# Fitting a nanobody to a DUF2442 protein

The surface covered by this nanobody, on a DUF2442 domain-containing protein from Actinomycetota, consisted mostly of loops, with several acidic side chains and a small hydrophobic patch. No experiments stood behind the structures or binding outcomes described here; all were predictions.

Target sequence: MRSTPLLVSATPTEGYGVHVVFEDGTAGDVDLSYLPDRGGVFAPLQDEEYFGRLRADAEAGTIVWPNDADIAPETLYAHARGRQAATA

Starting nanobody: QVQLVESGGRLVQTGGSLRLSCAASGDTLSIARMGWFRQAPGKEREFVAAIRWFSGRTYYADSVAGRFTISRDNAKNTVALQMNSLKPEDTAIYYCAAKVARPDGSSYDYWGQGTQVTVSS

Structure prediction before any mutation:
Amino acid sequence: MRSTPLLVSATPTEGYGVHVVFEDGTAGDVDLSYLPDRGGVFAPLQDEEYFGRLRADAEAGTIVWPNDADIAPETLYAHARGRQAATA
Amino acid sequence: QVQLVESGGRLVQTGGSLRLSCAASGDTLSIARMGWFRQAPGKEREFVAAIRWFSGRTYYADSVAGRFTISRDNAKNTVALQMNSLKPEDTAIYYCAAKVARPDGSSYDYWGQGTQVTVSS
């Protein structure tokens, strides 16, 4: 939101992995396997097909699932940045 | 089965400030967004502000942007509306609402009883 670049795309990879790309060119694979265990709005994510229905939502500025659940874009960016730095 | 209780509404003078609070209880893990709506006498209920529970993304009606700030306290399942630079046009009953998740969407299914805000000249 404030200092975090906008999320441009989010593509499911394998399992609970997602490839994310931000407007500043930062990109990486993030592991969201911790989300289903949080329950509540994230409980449906125990179904990997449901998990894969995520999208990069321009209005929300982050990943959103069909039930309107989302996650902090700062979390995605930090993980993507750490992985990009590691591979550089 | 979410219960919402608003507090903080009162009489204030034009230019003043007021903080509303909304406490959520019950099945709060199902909440995707919390919002504030208001209804003035003789008018339809209108959107004021909302916050996405997990990302913190905020939304404001044009009429309040820059004057009102919505915030959340996840640990206490509460949402607040800080209202600054109040005008007589802000006089209304303010309602807290919870937008709860469904498999294929979400809807504002739960509403508080409302709290009266009156802004005098």
């Amino acid at each position: 939101m404030r200092s975090t670049p906008l999320l441009v795309s989010a593509t499911p990879t394998e399992g609970y992995g997602v490839h994310v790309v931000f407007e500043d060119g930062t990109a990486g694979d993030v592991d969201l396997s911790y989300l289903p265990d949080r329950g509540g709005v994230f409980a449906p994510l125990q179904d990997e097909e449901y998990f894969g229905r995520l999208r990069a939502d321009a209005e929300a500025g982050t990943i959103v699932w069909p039930n309107d659940a989302d996650i902090a874009p700062e979390t995605l960016y930090a993980h993507a940045r750490g992985r990009q730095a590691a591979t550089a | 089965q979410v219960q919402l209780v608003e507090s903080g509404g009162r009489l204030v003078q034009t230019g003043g400030s007021l903080r509303l609070s909304c406490a959520a209880s019950g099945d709060t893990l199902s909440i995707a967004r919390m919002g504030w709506f208001r209804q003035a006498p003789g008018k339809e209920r209108e959107f004021v502000a909302a916050i996405r529970w997990f990302s913190g993304r905020t939304y404001y009606a044009d009429s309040v942007a820059g004057r009102f700030t919505i915030s959340r306290d996840n640990a206490k399942n509460t949402v607040a509306l800080q209202m600054n630079s109040l005008k007589p046009e802000d006089t209304a009953i303010y309602y807290c609402a919870a937008k709860v998740a469904r498999p294929d969407g979400s809807s504002y299914d739960y509403w508080g009883q409302g709290t009266q805000v009156t802004v005098s000249s």

Numbering ran sequentially along each chain, without an antibody scheme, and residues belong to the binder unless marked as the target's. At the start, CDR1 met target V41 and D68, CDR2 spanned target V41, F42, E59, A60, D68 and D70, and CDR3 reached target V41, Y50, R53 and P66 to D68. Each trial modified the best design so far, called the parent.

## 1. Y59->M + S106->N

Once Y59->M + S106->N was in the sequence, predicted affinity was much lower. Y59 had rested against target E59, while S106 had hydrogen-bonded to target D68. The variant could not be placed reliably on the target. Losing the aromatic ring or lengthening the small polar side chain could each have been responsible.

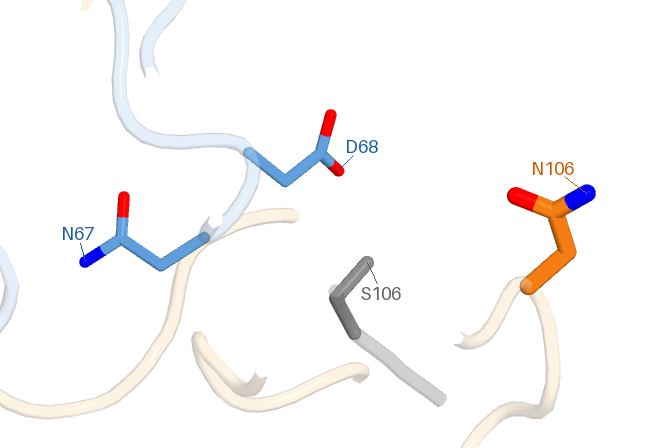
S106->N near target N67 and D68, with the variant laid onto the parent's pose, the old side chain gray, the new one orange and target residues blue. In every panel, a dashed line is a polar contact in that particular model; a bond that most other predictions lack is treated as absent in the text.

## 2. R52->Y

Carrying R52->Y, the binder was predicted to attach far less firmly. R52 had formed salt bridges with target D68 and D70, hydrogen-bonded to the backbone of the former and touched target A60. No dependable binding mode emerged with tyrosine, probably because a neutral ring could not replace a positive group shared between two carboxylates.

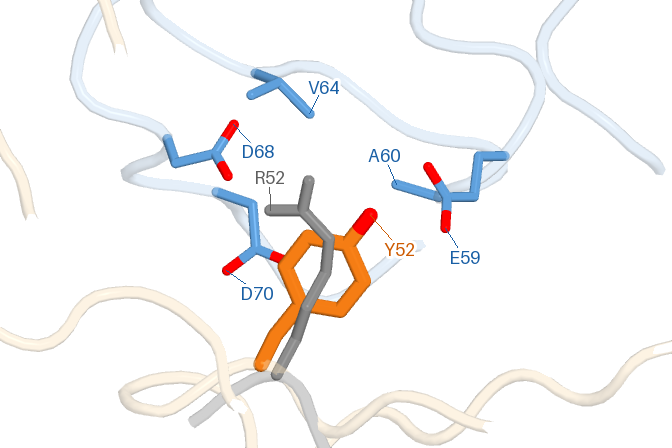
R52->Y among target E59, A60, V64, D68 and D70.

## 3. S106->D

Applied to the parent, S106->D disfavored predicted binding. Serine's hydrogen bond to target D68 disappeared, and aspartate found no stable partner, plausibly because the two acids repelled each other. Contacts changed along CDR3: K99 gained a salt bridge to target D68 and R102 a backbone hydrogen bond to target N67, but P103 and G105 lost their bonds to target Y50 and P66.

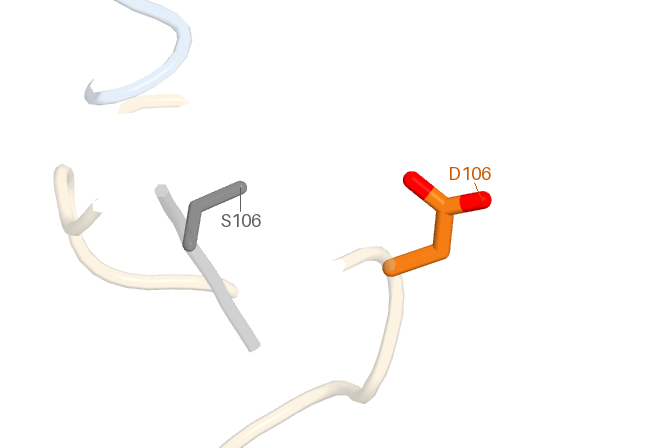
S106->D, with the parent laid onto the new pose and no target residue close enough to draw.

## 4. A32->S + R33->K

Given A32->S + R33->K, binding was expected to be greatly diminished. Both parent residues had engaged target D68, A32 through packing and R33 through a salt bridge. The variant's position was uncertain. Lysine preserved the charge, so its shorter reach or the added polarity of serine may have mattered.

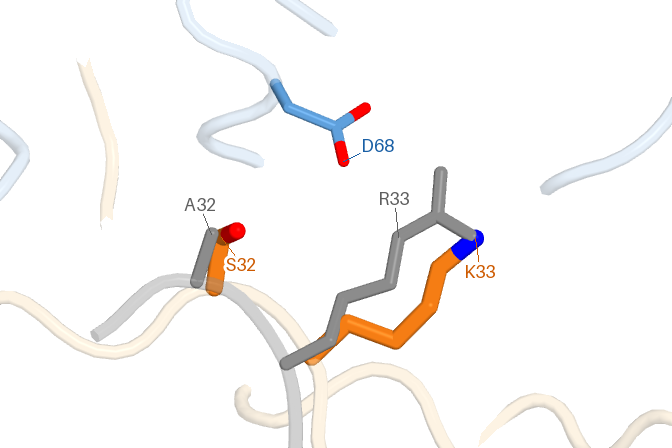
A32->S + R33->K beside target D68.

## 5. R57->H + R102->K

With R57->H + R102->K in the sequence, predicted affinity was higher, and this design became the parent. H57 kept arginine's hydrogen bond to the backbone of target E59 and added packing against target E59 and A60, while R52 lost its contact with that alanine. Position 102 stayed peripheral, brushing target N67 before and target Y50 and N67 afterward. The ring's packing seemed the likelier benefit, though neither mutation was tested alone.

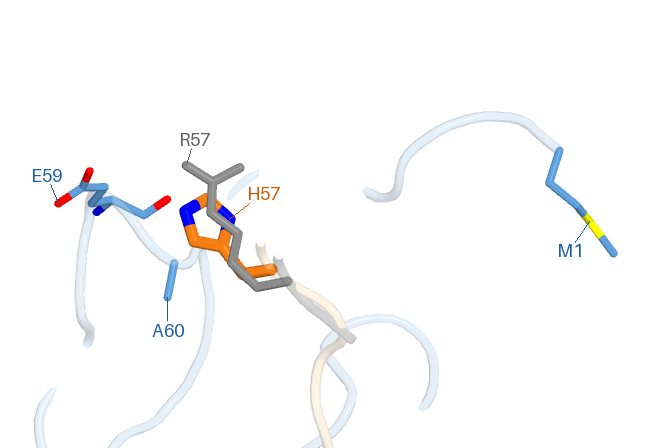
R57->H with target M1, E59 and A60.

## 6. R33->A + H57->R

Bearing R33->A + H57->R, the binder was expected to hold the target much less firmly. No trustworthy complex emerged. Alanine removed the charge that had paired with target D68, and arginine replaced the ring lying against target E59 and A60. Because R57 had been accommodated in the starting design, suspicion fell mainly on the loss of R33.

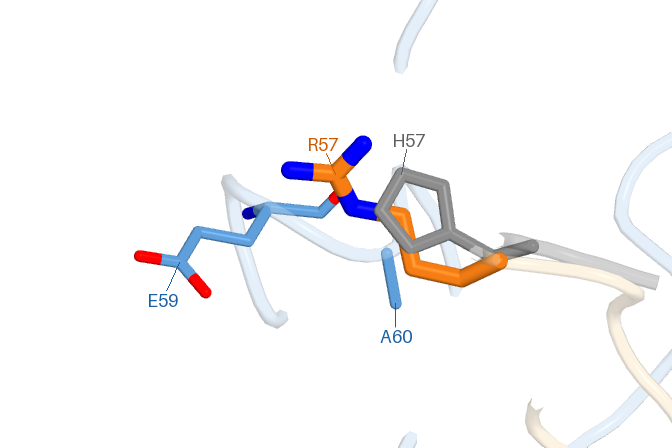
H57->R beside target E59 and A60.

## 7. A101->H + G105->L

Introduced into the parent, A101->H + G105->L strongly disfavored modelled binding. A101 had nestled against target V41 and N67, and G105 had shared a backbone hydrogen bond with target P66. Both mutations added bulk where CDR3 approached the target closely. Crowding was a reasonable explanation, but there was no reliable structure to confirm it.

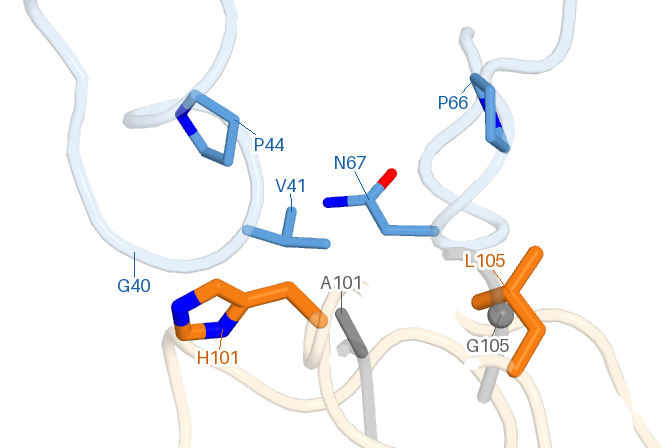
A101->H + G105->L near target G40, V41, P44, P66 and N67.

## 8. D104->E

Given D104->E, the prediction was for improved binding, and the mutation was carried forward. D104 had paired with target R53 in the starting design, but in the current parent it only grazed target P66. E104 restored the salt bridge. Its extra methylene probably let the same negative charge reach the helix-borne arginine more easily.

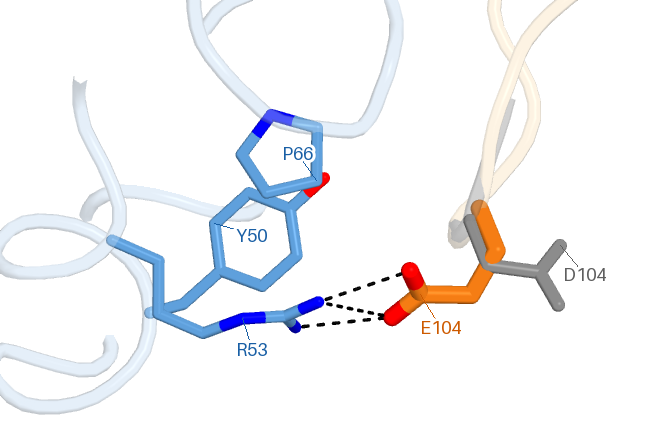
D104->E with target Y50, R53 and P66.

## 9. F54->R + P103->M

Once F54->R + P103->M was in place, computed affinity fell sharply. F54 had covered the hydrophobic target residues V41 and F42, and the P103 backbone had hydrogen-bonded to target Y50. The variant had no well-defined placement. A charge on that nonpolar patch could have been costly, as could losing proline's restraint on the loop.

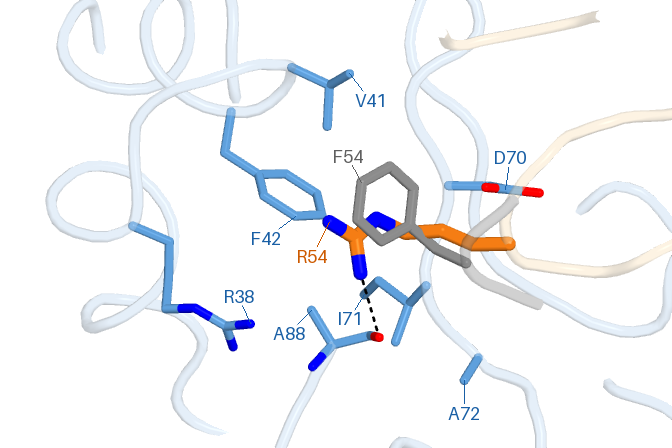
F54->R amid target residues including R38, V41, F42, D70 and I71.

## 10. R33->K

Carrying R33->K alone, the binder was modelled as attaching far less firmly. The salt bridge to target D68 dwindled to a glancing contact, and binder R52 now lay near the like charge of target R55. Arginine's longer reach and broad guanidinium group apparently mattered beyond charge alone. This mutation might therefore have sufficed to explain trial 4.

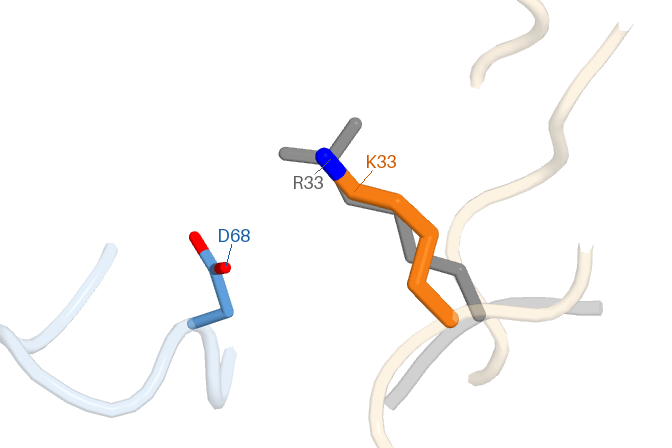
R33->K beside target D68.

## 11. E104->K

Applied to the parent, E104->K heavily disfavored predicted binding. It replaced the acidic partner of target R53 with a positive side chain, and the complex could no longer be modelled with confidence. Turning attraction into repulsion was the natural interpretation, consistent with the gain from glutamate in trial 8.

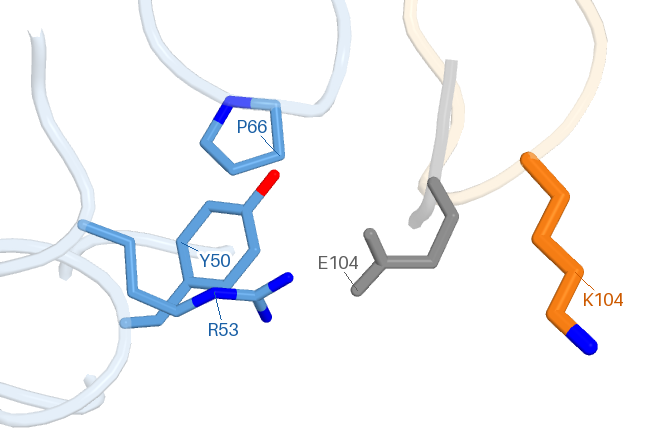
E104->K with target Y50, R53 and P66.

## 12. L29->Q + G105->N

Given L29->Q + G105->N, expected binding was much diminished. L29 had made a backbone hydrogen bond with target V41, whereas Q29 merely skimmed target G40 and V41. N105 lost glycine's bond to target P66, while P103 let go of target Y50 and S106 of target D68. Side chains influence backbone shape, so replacing glycine may have distorted CDR3, although its share of the loss was not isolated.

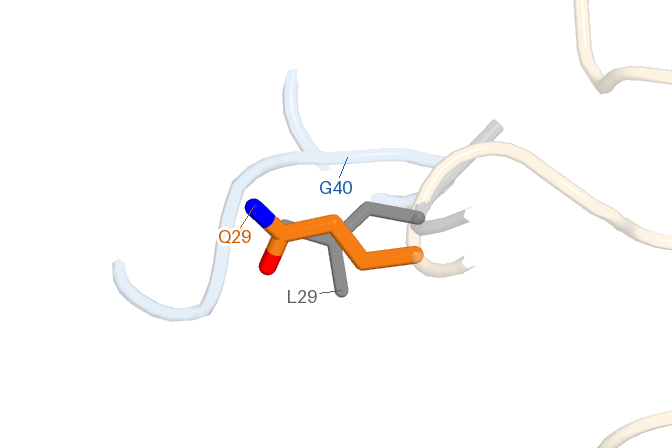
L29->Q near target G40.

## 13. K99->R + G105->M

With K99->R + G105->M in the sequence, predicted affinity was far lower. K99 had only lightly touched target D68, whereas G105 had bonded to the backbone of target P66. The new contacts could not be established. All three replacements of G105 had now fared badly, suggesting a need for glycine's small size or flexibility, but each had come with another mutation.

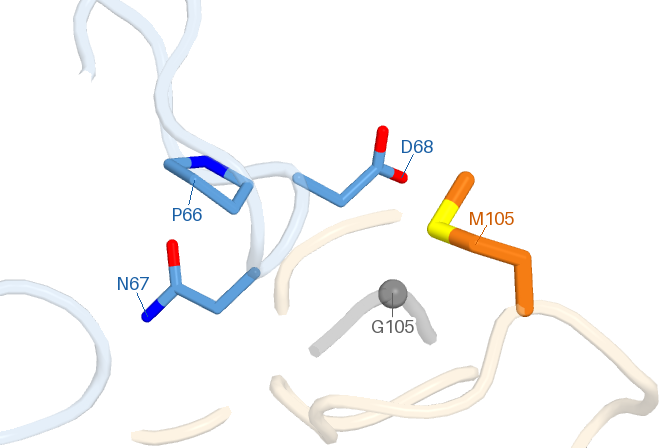
G105->M beside target P66, N67 and D68.

## 14. S55->E + Y59->F

Bearing S55->E + Y59->F, the binder was predicted to attach much more weakly. S55 had hydrogen-bonded to target D70 through both backbone and side chain, and Y59 had leaned on target E59. No convincing arrangement was found for the variant. Since phenylalanine kept the ring, placing a larger, acidic side chain beside target D70 seemed the more probable cause.

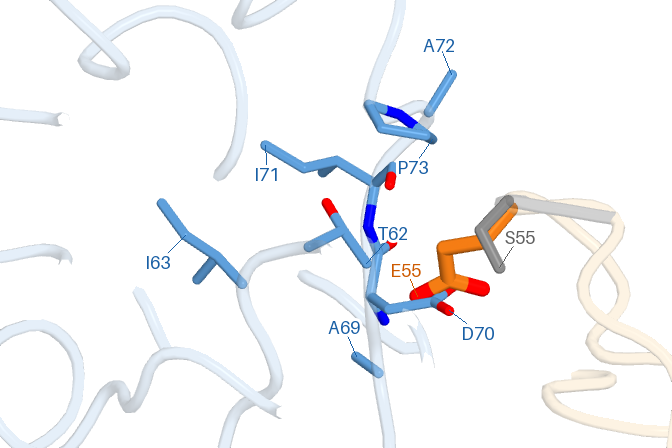
S55->E near target T62 and A69 to P73, with the variant laid onto the parent's pose.

## 15. H57->L + Y59->R

Made in the parent, H57->L + Y59->R strongly disfavored computed binding. L57 still touched target A60 but lost histidine's hydrogen bond and packing with target E59. R59 kept contact with that glutamate and added a salt bridge. Meanwhile, target D70 lost its packing with R52 and its bond to the S55 backbone. The new charge pair apparently could not offset these losses across CDR2.

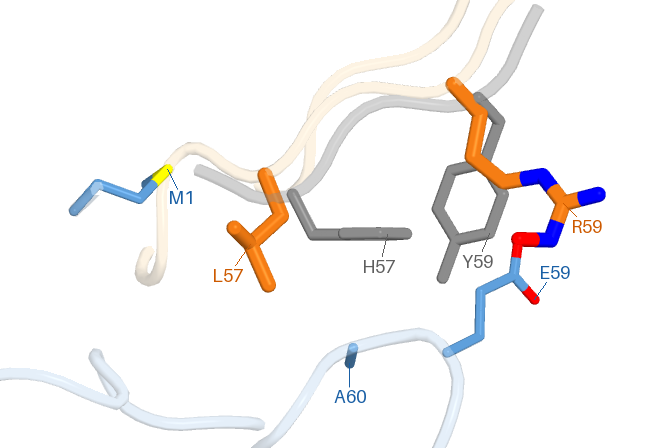
H57->L + Y59->R with target M1, E59 and A60.

## 16. I31->K + F54->Y

Given I31->K + F54->Y, the prediction was for greatly reduced binding. Position 31 remained in marginal contact with target V41, and Y54 lay against target V41 and F42 as phenylalanine had. The contacts did not explain the loss, although both mutations brought polar groups toward a hydrophobic patch.

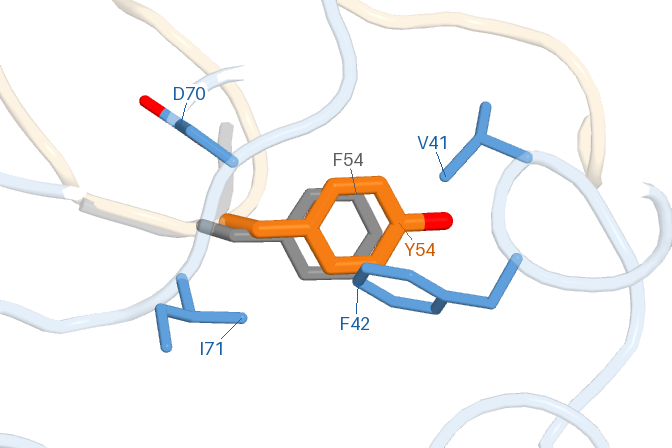
F54->Y among target V41, F42, D70 and I71.

## 17. S30->N + S55->G

Once S30->N + S55->G was in the sequence, predicted affinity rose, and the variant became the parent. S30 had scarcely reached target V41, whereas N30 settled against target G40. G55 gave up serine's side-chain hydrogen bond to target D70 but retained the backbone one, so the hydroxyl was dispensable in this setting. The gain could have come from asparagine's packing, glycine's conformational freedom or both.

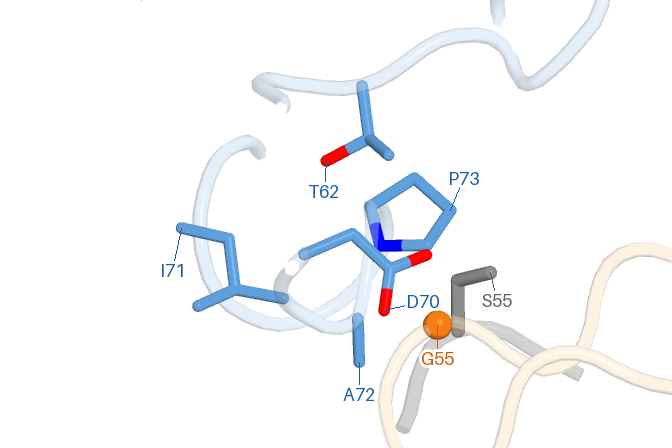
S55->G near target T62 and D70 to P73.

## 18. R52->L

Carrying R52->L, the binder was expected to attach far less firmly. In this parent, R52 had touched target V64 while bridging target D68 and D70. Leucine could supply neither the salt bridges nor the hydrogen bond to the target D68 backbone, and no credible pose emerged. As with tyrosine, neutral bulk appeared a poor substitute at this acidic site.

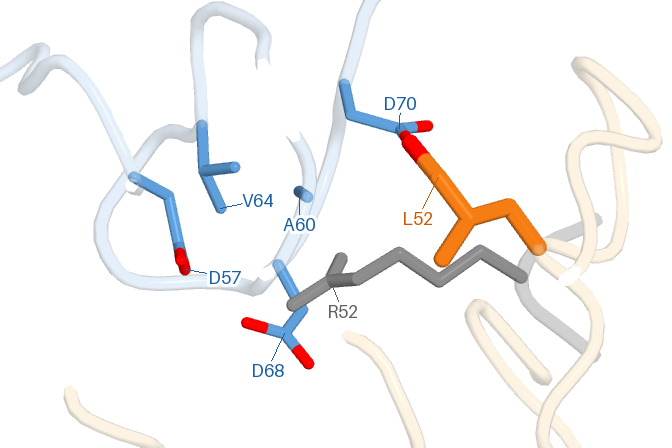
R52->L among target D57, A60, V64, D68 and D70.

## The resulting design and the target's preferences

The best design came from trial 17 and combined S30->N + S55->G + R57->H + R102->K + D104->E. Its predicted binding was far better than that of the starting nanobody, and its interface was modelled with confidence.

Final sequence: QVQLVESGGRLVQTGGSLRLSCAASGDTLNIARMGWFRQAPGKEREFVAAIRWFGGHTYYADSVAGRFTISRDNAKNTVALQMNSLKPEDTAIYYCAAKVAKPEGSSYDYWGQGTQVTVSS

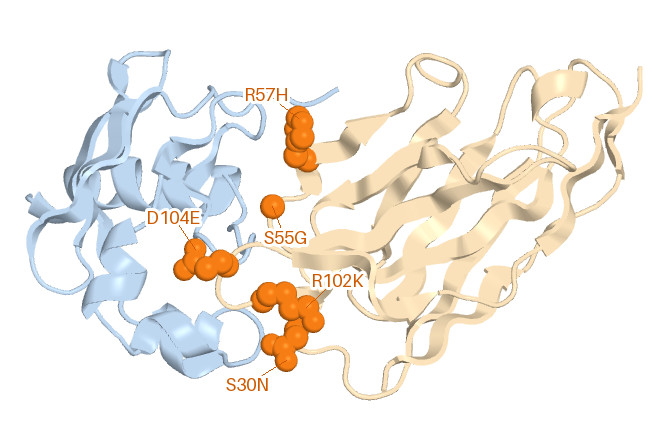
The whole final complex, with the target pale blue, the binder pale orange and side chains that differ from the start as orange spheres.

The predictions favored an interface built around target D68 and D70, with arginines at binder positions 33 and 52 and a small neutral hydrogen-bonding residue, serine, at 106. They also favored glutamate at 104 to reach target R53. These preferences had the clearest support because single mutations tested them.

Paired mutations gave more tentative guidance. The favored designs placed phenylalanine at 54 against target V41 and F42, histidine at 57 against target E59 and A60, and asparagine at 30 against target G40. They kept tyrosine at 59, small residues at 32, 55 and 101, and the backbone hydrogen bonds of L29, P103 and G105.

The predictions argued against lysine at 33 or 104, neutral replacements at 52 and an acid at 106. Less certainly, they discouraged an acid at 55, polar groups at 54 and bulk at 101 or 105. Even a new salt bridge brought no predicted gain when existing backbone hydrogen bonds were lost alongside it.